The nanobody in this case covers a largely helical surface of UvsY, a recombination mediator protein known from phage T4. Charged side chains mingle with hydrophobic patches on this surface, and all three binding loops, CDR1, CDR2 and CDR3, reach it. Every structure and outcome described here is a model's prediction, not an experimental finding.

Target sequence: MTLEELQEQVDKDLKINETELDLESLKTPQLHNKYLKHYNNFKLLLTRAESDYKILKRVKWEYYTGKASPKIYQEKPFNLKIMKSDIDKYLESDEELIKAKQKIDYLETIVNYLDRTLKTISSRDWQIRNSIEWRKFTSGAI

Starting nanobody: QVQLVESGGGLVQPGRSLRLSCAASGYDISGDFLAWYRQAPGKQRELVASIISELFPEYADSVKGRFTISRDNGKNTVYLQMNSLKPEDTAVYYCNVWLLDYWGQGTQVTVSS

Folding the sequences together gives this model.
Amino acid sequence: MTLEELQEQVDKDLKINETELDLESLKTPQLHNKYLKHYNNFKLLLTRAESDYKILKRVKWEYYTGKASPKIYQEKPFNLKIMKSDIDKYLESDEELIKAKQKIDYLETIVNYLDRTLKTISSRDWQIRNSIEWRKFTSGAI
Amino acid sequence: QVQLVESGGGLVQPGRSLRLSCAASGYDISGDFLAWYRQAPGKQRELVASIISELFPEYADSVKGRFTISRDNGKNTVYLQMNSLKPEDTAVYYCNVWLLDYWGQGTQVTVSS
Repeated sequence: MTLEELQEQVDKDLKINETELDLESLKTPQLHNKYLKHYNNFKLLLTRAESDYKILKRVKWEYYTGKASPKIYQEKPFNLKIMKSDIDKYLESDEELIKAKQKIDYLETIVNYLDRTLKTISSRDWQIRNSIEWRKFTSGAI
Repeated sequence: QVQLVESGGGLVQPGRSLRLSCAASGYDISGDFLAWYRQAPGKQRELVASIISELFPEYADSVKGRFTISRDNGKNTVYLQMNSLKPEDTAVYYCNVWLLDYWGQGTQVTVSS
């Protein structure tokens, strides 16, 4: 599921039918559970992506410091002797590490969006209650 | 949409070789763990080989020394070179992008005389 697909689902699900407020109030637990499941799934993916990044960073650090196996240098030579203070420059410019970090950032964006969406869904009952009180007030029913 | 397409399977005699390919589209595989799994009839899917970057492969003990996983990030493709094939290597082979938990359709490899 992409961020765009998730946003489209949220756009549809956050609509409140003003003519059926009693039925809309019953939907809140189901909507909350739906998006809580998405949140948990993407949180697990983010945790996996963070773990994968750490492993990739270690193997790249071994490569840039000359500590990888001779087979690896035979396939992709790296003959520079890097000072300790400069190793981070090579890690930060490594294309595979950059791509792995971008995937973490994408997943973080999805997790943050879902967290905010869950808060909006949790406030839905308050919004529905206020609509009902407004209708009572305007109709004279107290 | 993300698609993974495996190819290169077939029927071969014991001791022969096959090269499997898995092409990804709609997703940049750079920076991901890539893997080959296999599933024989009536058995659970098992890991065959994985690769963290273009250079860092790992293998199941049953295939170590015979199989070689590789990846080409520029072609967005992962490969499995299978040498010295045995009847016990008969299975459907699947490639996997581990971050997405996405699987291709699989390609059948059959090793028999």

Each variant is compared with the reference, the best design so far, which at first is the starting nanobody.

## Variant 1: L55N

In the binder's CDR2, L55 rests against target Y63, I72 and K76. The computed verdict on L55N is a loss. The variant has no reliable pose, but a small amide plausibly substitutes poorly for leucine against these carbon-rich side chains.

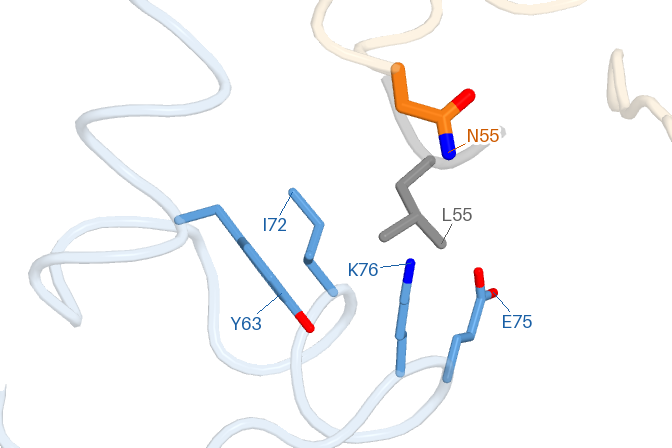
L55N is laid onto the reference pose beside target Y63, I72, E75 and K76, with the old side chain gray, the new one orange and target residues blue. In every panel, a dashed line is a polar contact in that particular model; the text follows the consensus of the predictions, so the two can differ.

## Variant 2: L55I and L99F

Binder L55 again changes, together with CDR3's L99, which touches target A49 and K103. The predicted effect is unfavorable for binding. The pose is uncertain; both replacements remain hydrophobic, so shape may matter at one or both positions.

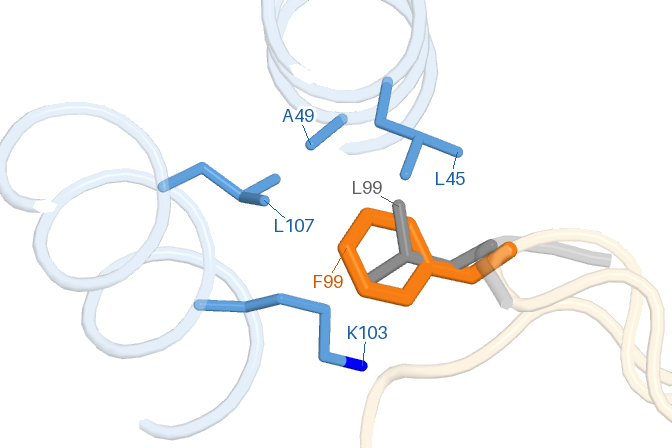
L99F is shown with target L45, A49, K103 and L107.

## Variant 3: L99E

An acid replaces the binder leucine that meets target A49 and K103. This variant is modelled as a worse binder than the reference. No dependable pose emerges, though the nearby lysine apparently cannot compensate for putting a charge in place of a nonpolar contact.

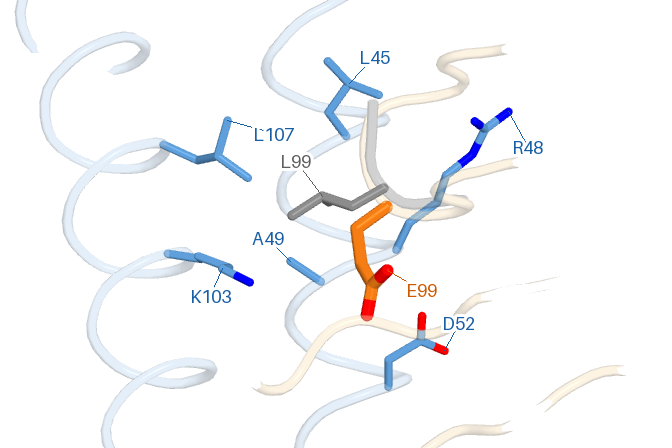
L99E is shown amid target residues including R48, A49, D52 and K103.

## Variant 4: F56Y and W98K

Binder F56, in CDR2, lies against target V59 and I72. Binder W98, in CDR3, leans on target D52 and hydrogen-bonds through its backbone to target R48. The double variant is predicted to bind far better and becomes the reference.

Y56 keeps both contacts and adds a hydrogen bond to the backbone of target V59. K98 keeps the backbone bond and forms a salt bridge with target D52. Target E96 gains a salt bridge to binder framework residue R71 and loses a bond to the backbone of binder E54. Both replacements supply a complementary polar partner, a likely source of the gain, but their shares cannot be separated.

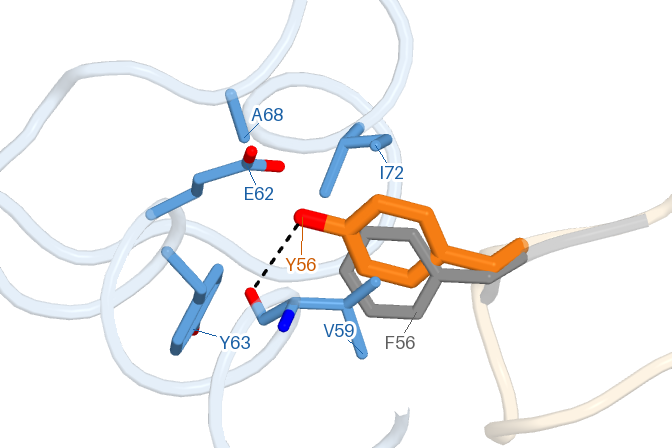
F56Y is shown with target V59, E62, Y63, A68 and I72.

## Variant 5: D32Y and S53G

Binder D32, in CDR1, forms a salt bridge with target K103, while binder S53, in CDR2, hydrogen-bonds to target K60 and E96. With both replaced, predicted affinity falls far below the reference. The variant cannot be placed with confidence. Neither new residue can reproduce the old polar interactions, so either could be responsible.

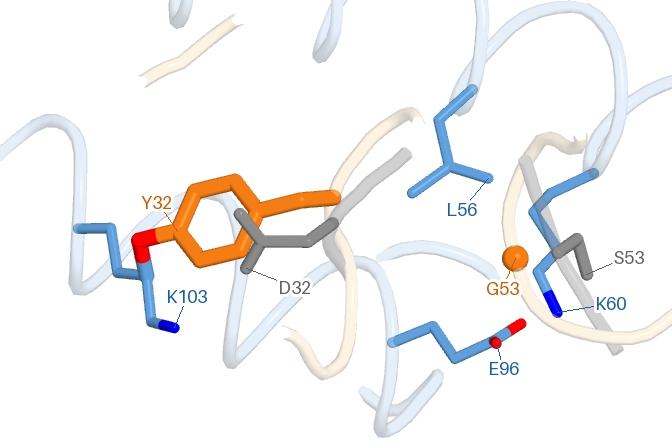
S53G and D32Y are shown with target L56, K60, E96 and K103.

## Variant 6: D32E and S53R

The binder's acid facing target K103 is lengthened, and its serine between target K60 and E96 becomes arginine. Once these replacements are made, the modelled interaction is severely undermined. No trustworthy pose results; arginine may be too large for the serine's niche.

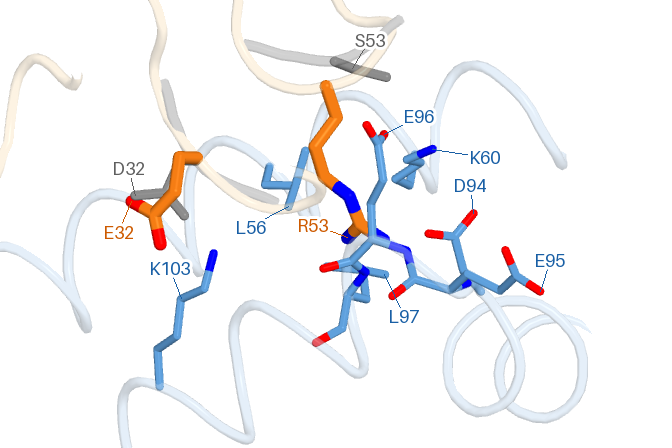
S53R and D32E are laid onto the reference pose near target K60, E96 and K103.

## Variant 7: D28T and S53R

S53R now accompanies a change at binder D28, which pairs with target K99 and bonds through its backbone to target K103. The computed verdict is a large loss. New contacts are uncertain. Three large losses share a change at S53, which casts suspicion on it, although threonine also forfeits the charge that complements target K99.

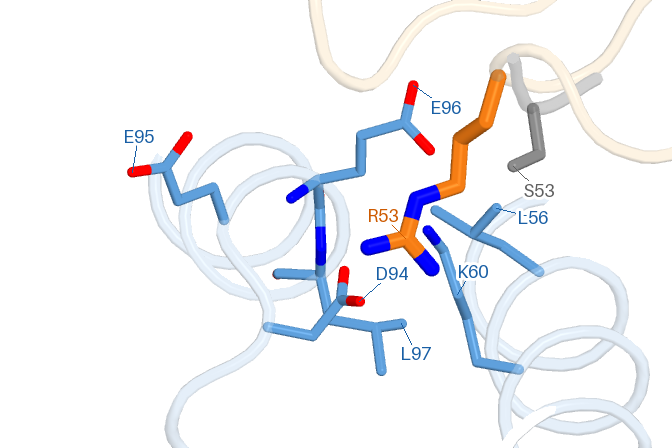
S53R is laid onto the reference pose near target L56, K60 and D94 through L97.

## Variant 8: L100F

Binder L100, in CDR3, touches target L45. The predicted effect of L100F is favorable for binding, and it joins F56Y and W98K in the reference. The ring reaches both L45 and L107 of the target, and binder L99 picks up contact with target K103. The larger side chain probably covers this hydrophobic patch more completely.

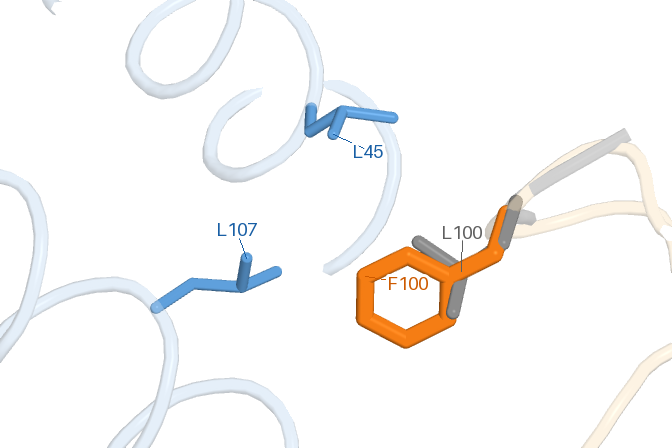
L100F is shown with target L45 and L107.

## Variant 9: S30D

Binder S30, in CDR1, lies against target K99 and bonds through its backbone to target K103. The S30D variant is expected to be a worse binder than the reference. Aspartate preserves those contacts but sits near target E95 and E96, suggesting repulsion between like charges. Binder L55 also loses touch with target E75.

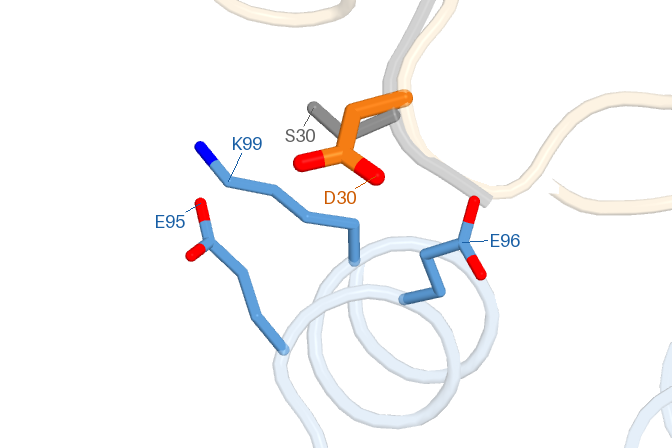
S30D is shown with target E95, E96 and K99.

## Variant 10: Y27W

Binder Y27, in CDR1, rests on target K103. The Y27W variant is predicted to bind worse. Tryptophan keeps that contact and reaches target Y106, while binder L99 loses its contact with K103. This exchange does not clearly explain the decline.

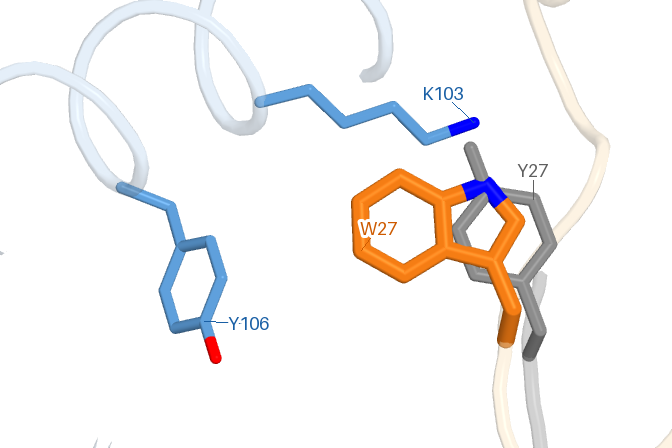
Y27W is shown with target K103 and Y106.

## Variant 11: S30N

The binder serine beside target K99 and K103 now becomes asparagine. Predicted affinity roughly matches the reference, which keeps S30. N30 retains the old contacts, hydrogen-bonds to target E95 and touches target E96, with no net benefit. Binder L55 loses target E75 here too, so charge is the likelier explanation for the S30D penalty.

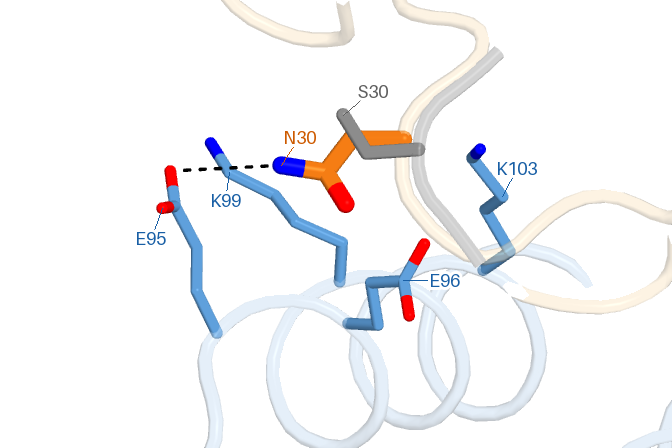
S30N is shown with target E95, E96, K99 and K103.

## Variant 12: F33W and K98N

Binder F33, in CDR1, sits against target D52 and I55, and binder K98 engages target D52 and R48. Once both are replaced, the modelled interaction is greatly weakened. The pose shifts and neither new residue holds a consistent contact. Binder I52 leaves target V59, and binder E54 loses its salt bridge to target K76. Added bulk, lost charge or both may dislodge the nanobody.

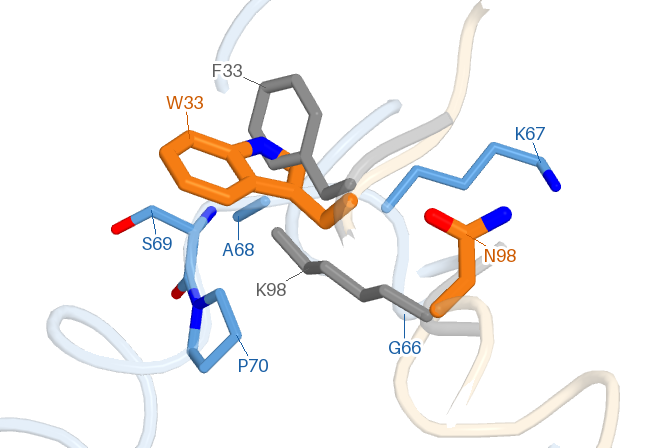
F33W and K98N are shown near target G66 through P70, with the old binder laid onto the new pose.

## Variant 13: Y56N

Binder Y56 touches target V59 and I72 and bonds to the V59 backbone. The computed verdict on Y56N is a loss. Asparagine still touches V59 but gives up the hydrogen bond and the I72 contact, suggesting that a polar group needs the ring's reach to be useful here.

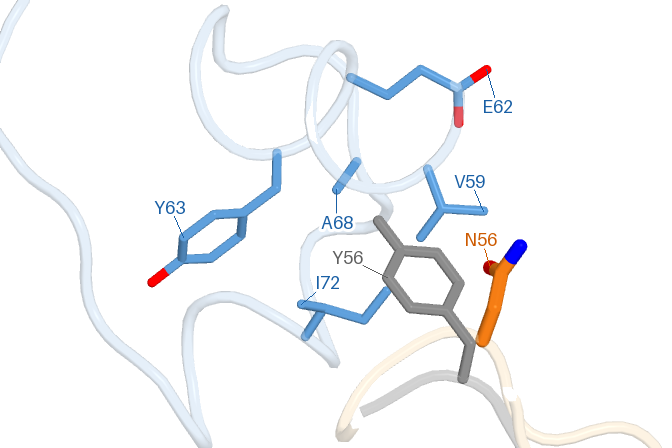
Y56N is shown with target V59, E62, Y63, A68 and I72.

## Variant 14: D32H

Histidine replaces the binder aspartate paired with target K103. The predicted effect is strongly unfavorable for binding. No reliable pose is available, but a mostly neutral ring would remove the charge pairing and might crowd the lysine. Since a change at D32 alone can cost this much, the loss in variant 5 need not come from S53G.

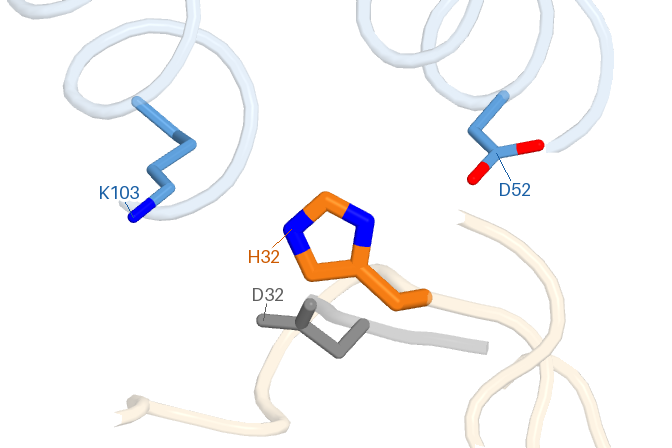
D32H is shown with target D52 and K103.

## Variant 15: D32E

The same partner of target K103 is lengthened by one methylene. This variant is modelled as a poorer binder than the reference. The salt bridge survives, but contacts move elsewhere. Binder L55 trades target E75 for Y63, binder Y56 bonds to target E62, and binder K98 and L99 lose close packing with target D52 and K103, respectively. The longer acid seems to alter how the nanobody sits. The steeper fall in variant 6 suggests that S53R carries its own penalty.

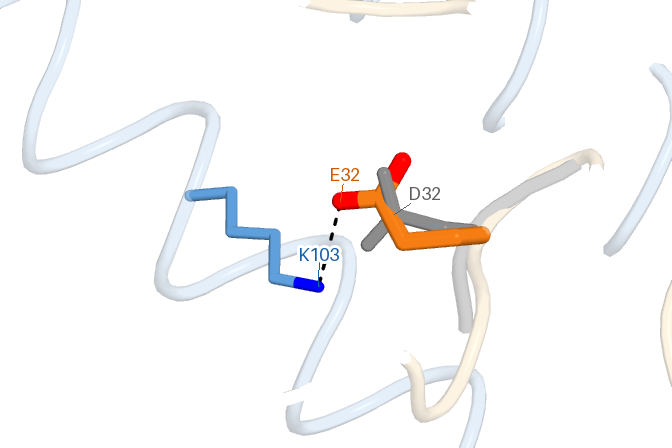
D32E is shown with target K103.

## Variant 16: D32L and F33L

Leucines replace the binder's acid at target K103 and its ring at target D52 and I55. The variant is expected to bind worse. L32 touches K103 without a salt bridge, and L33 only grazes D52. Binder I52 moves from target V59 to I55 and L56, binder L55 moves from target E75 to Y63, and binder K98 loses its packing against target D52.

Either replacement could account for the decline. It is milder than with D32H, so lost charge alone probably does not explain the histidine result.

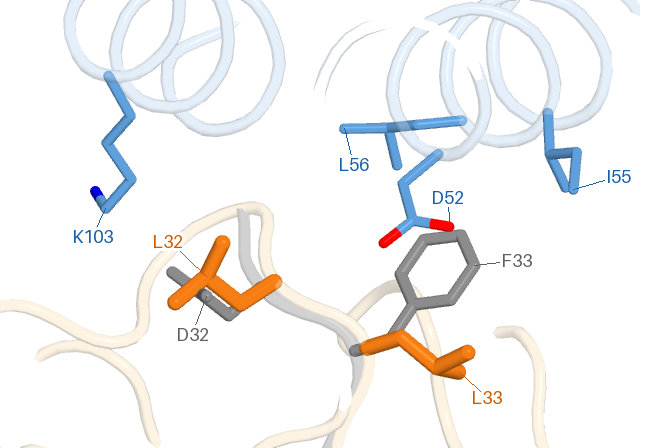
F33L and D32L are shown with target D52, I55, L56 and K103.

## Variant 17: G31W and L99E

Binder G31, in CDR1, lightly brushes target L56, E96 and A100. Binder L99 contacts target R48, A49 and K103, with a backbone bond to R48. With both replaced, predicted affinity drops far below the reference. The pose is unresolved. L99E alone costs less, albeit in the starting design, so tryptophan may add a clash where glycine fits.

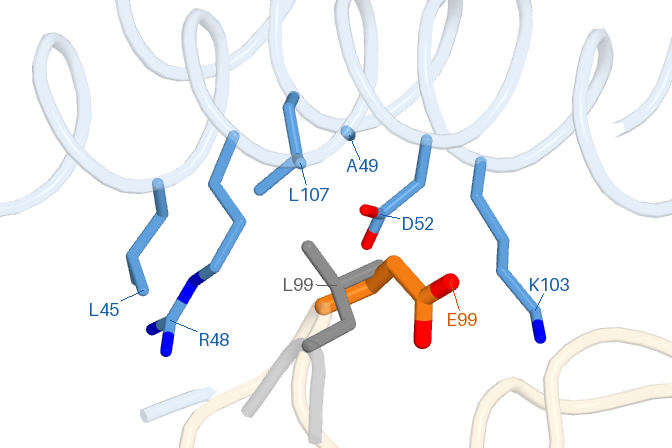
L99E is shown with target L45, R48, A49, D52, K103 and L107.

## What the surface favors

The best design is variant 8, carrying F56Y, W98K and L100F. It is predicted to bind far better than the starting nanobody, with moderate confidence in its interface.

Final sequence: QVQLVESGGGLVQPGRSLRLSCAASGYDISGDFLAWYRQAPGKQRELVASIISELYPEYADSVKGRFTISRDNGKNTVYLQMNSLKPEDTAVYYCNVKLFDYWGQGTQVTVSS

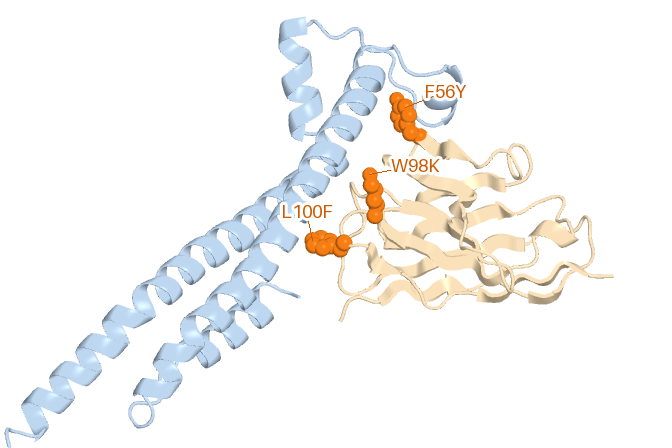
The final complex shows the target in pale blue, the binder in pale orange and the side chains that differ from the start as orange spheres.

The predictions favor complementary charges of suitable length: binder D32 against target K103, binder K98 against target D52, and binder D28 against target K99, although only D32 is tested alone. Target E96 is met by a small polar residue, binder S53, and by framework R71 and N73.

They also favor well-fitted hydrophobic side chains around those pairs. Binder F100 spans target L45 and L107, binder F33 covers target D52 and I55, and binder Y56 combines a ring against target V59 and I72 with a hydrogen bond. Leucine remains the preferred residue among those tried at binder positions 55 and 99.

On the binder, the predictions disfavor acids at 30 and 99, asparagine at 55 and 56, tryptophan at 27, and histidine or a longer acid at 32. Less directly, they argue against bulk at 31 and 53. An added contact is not enough in itself, and the favored replacements are among those that extend a residue's contacts while keeping its existing partners.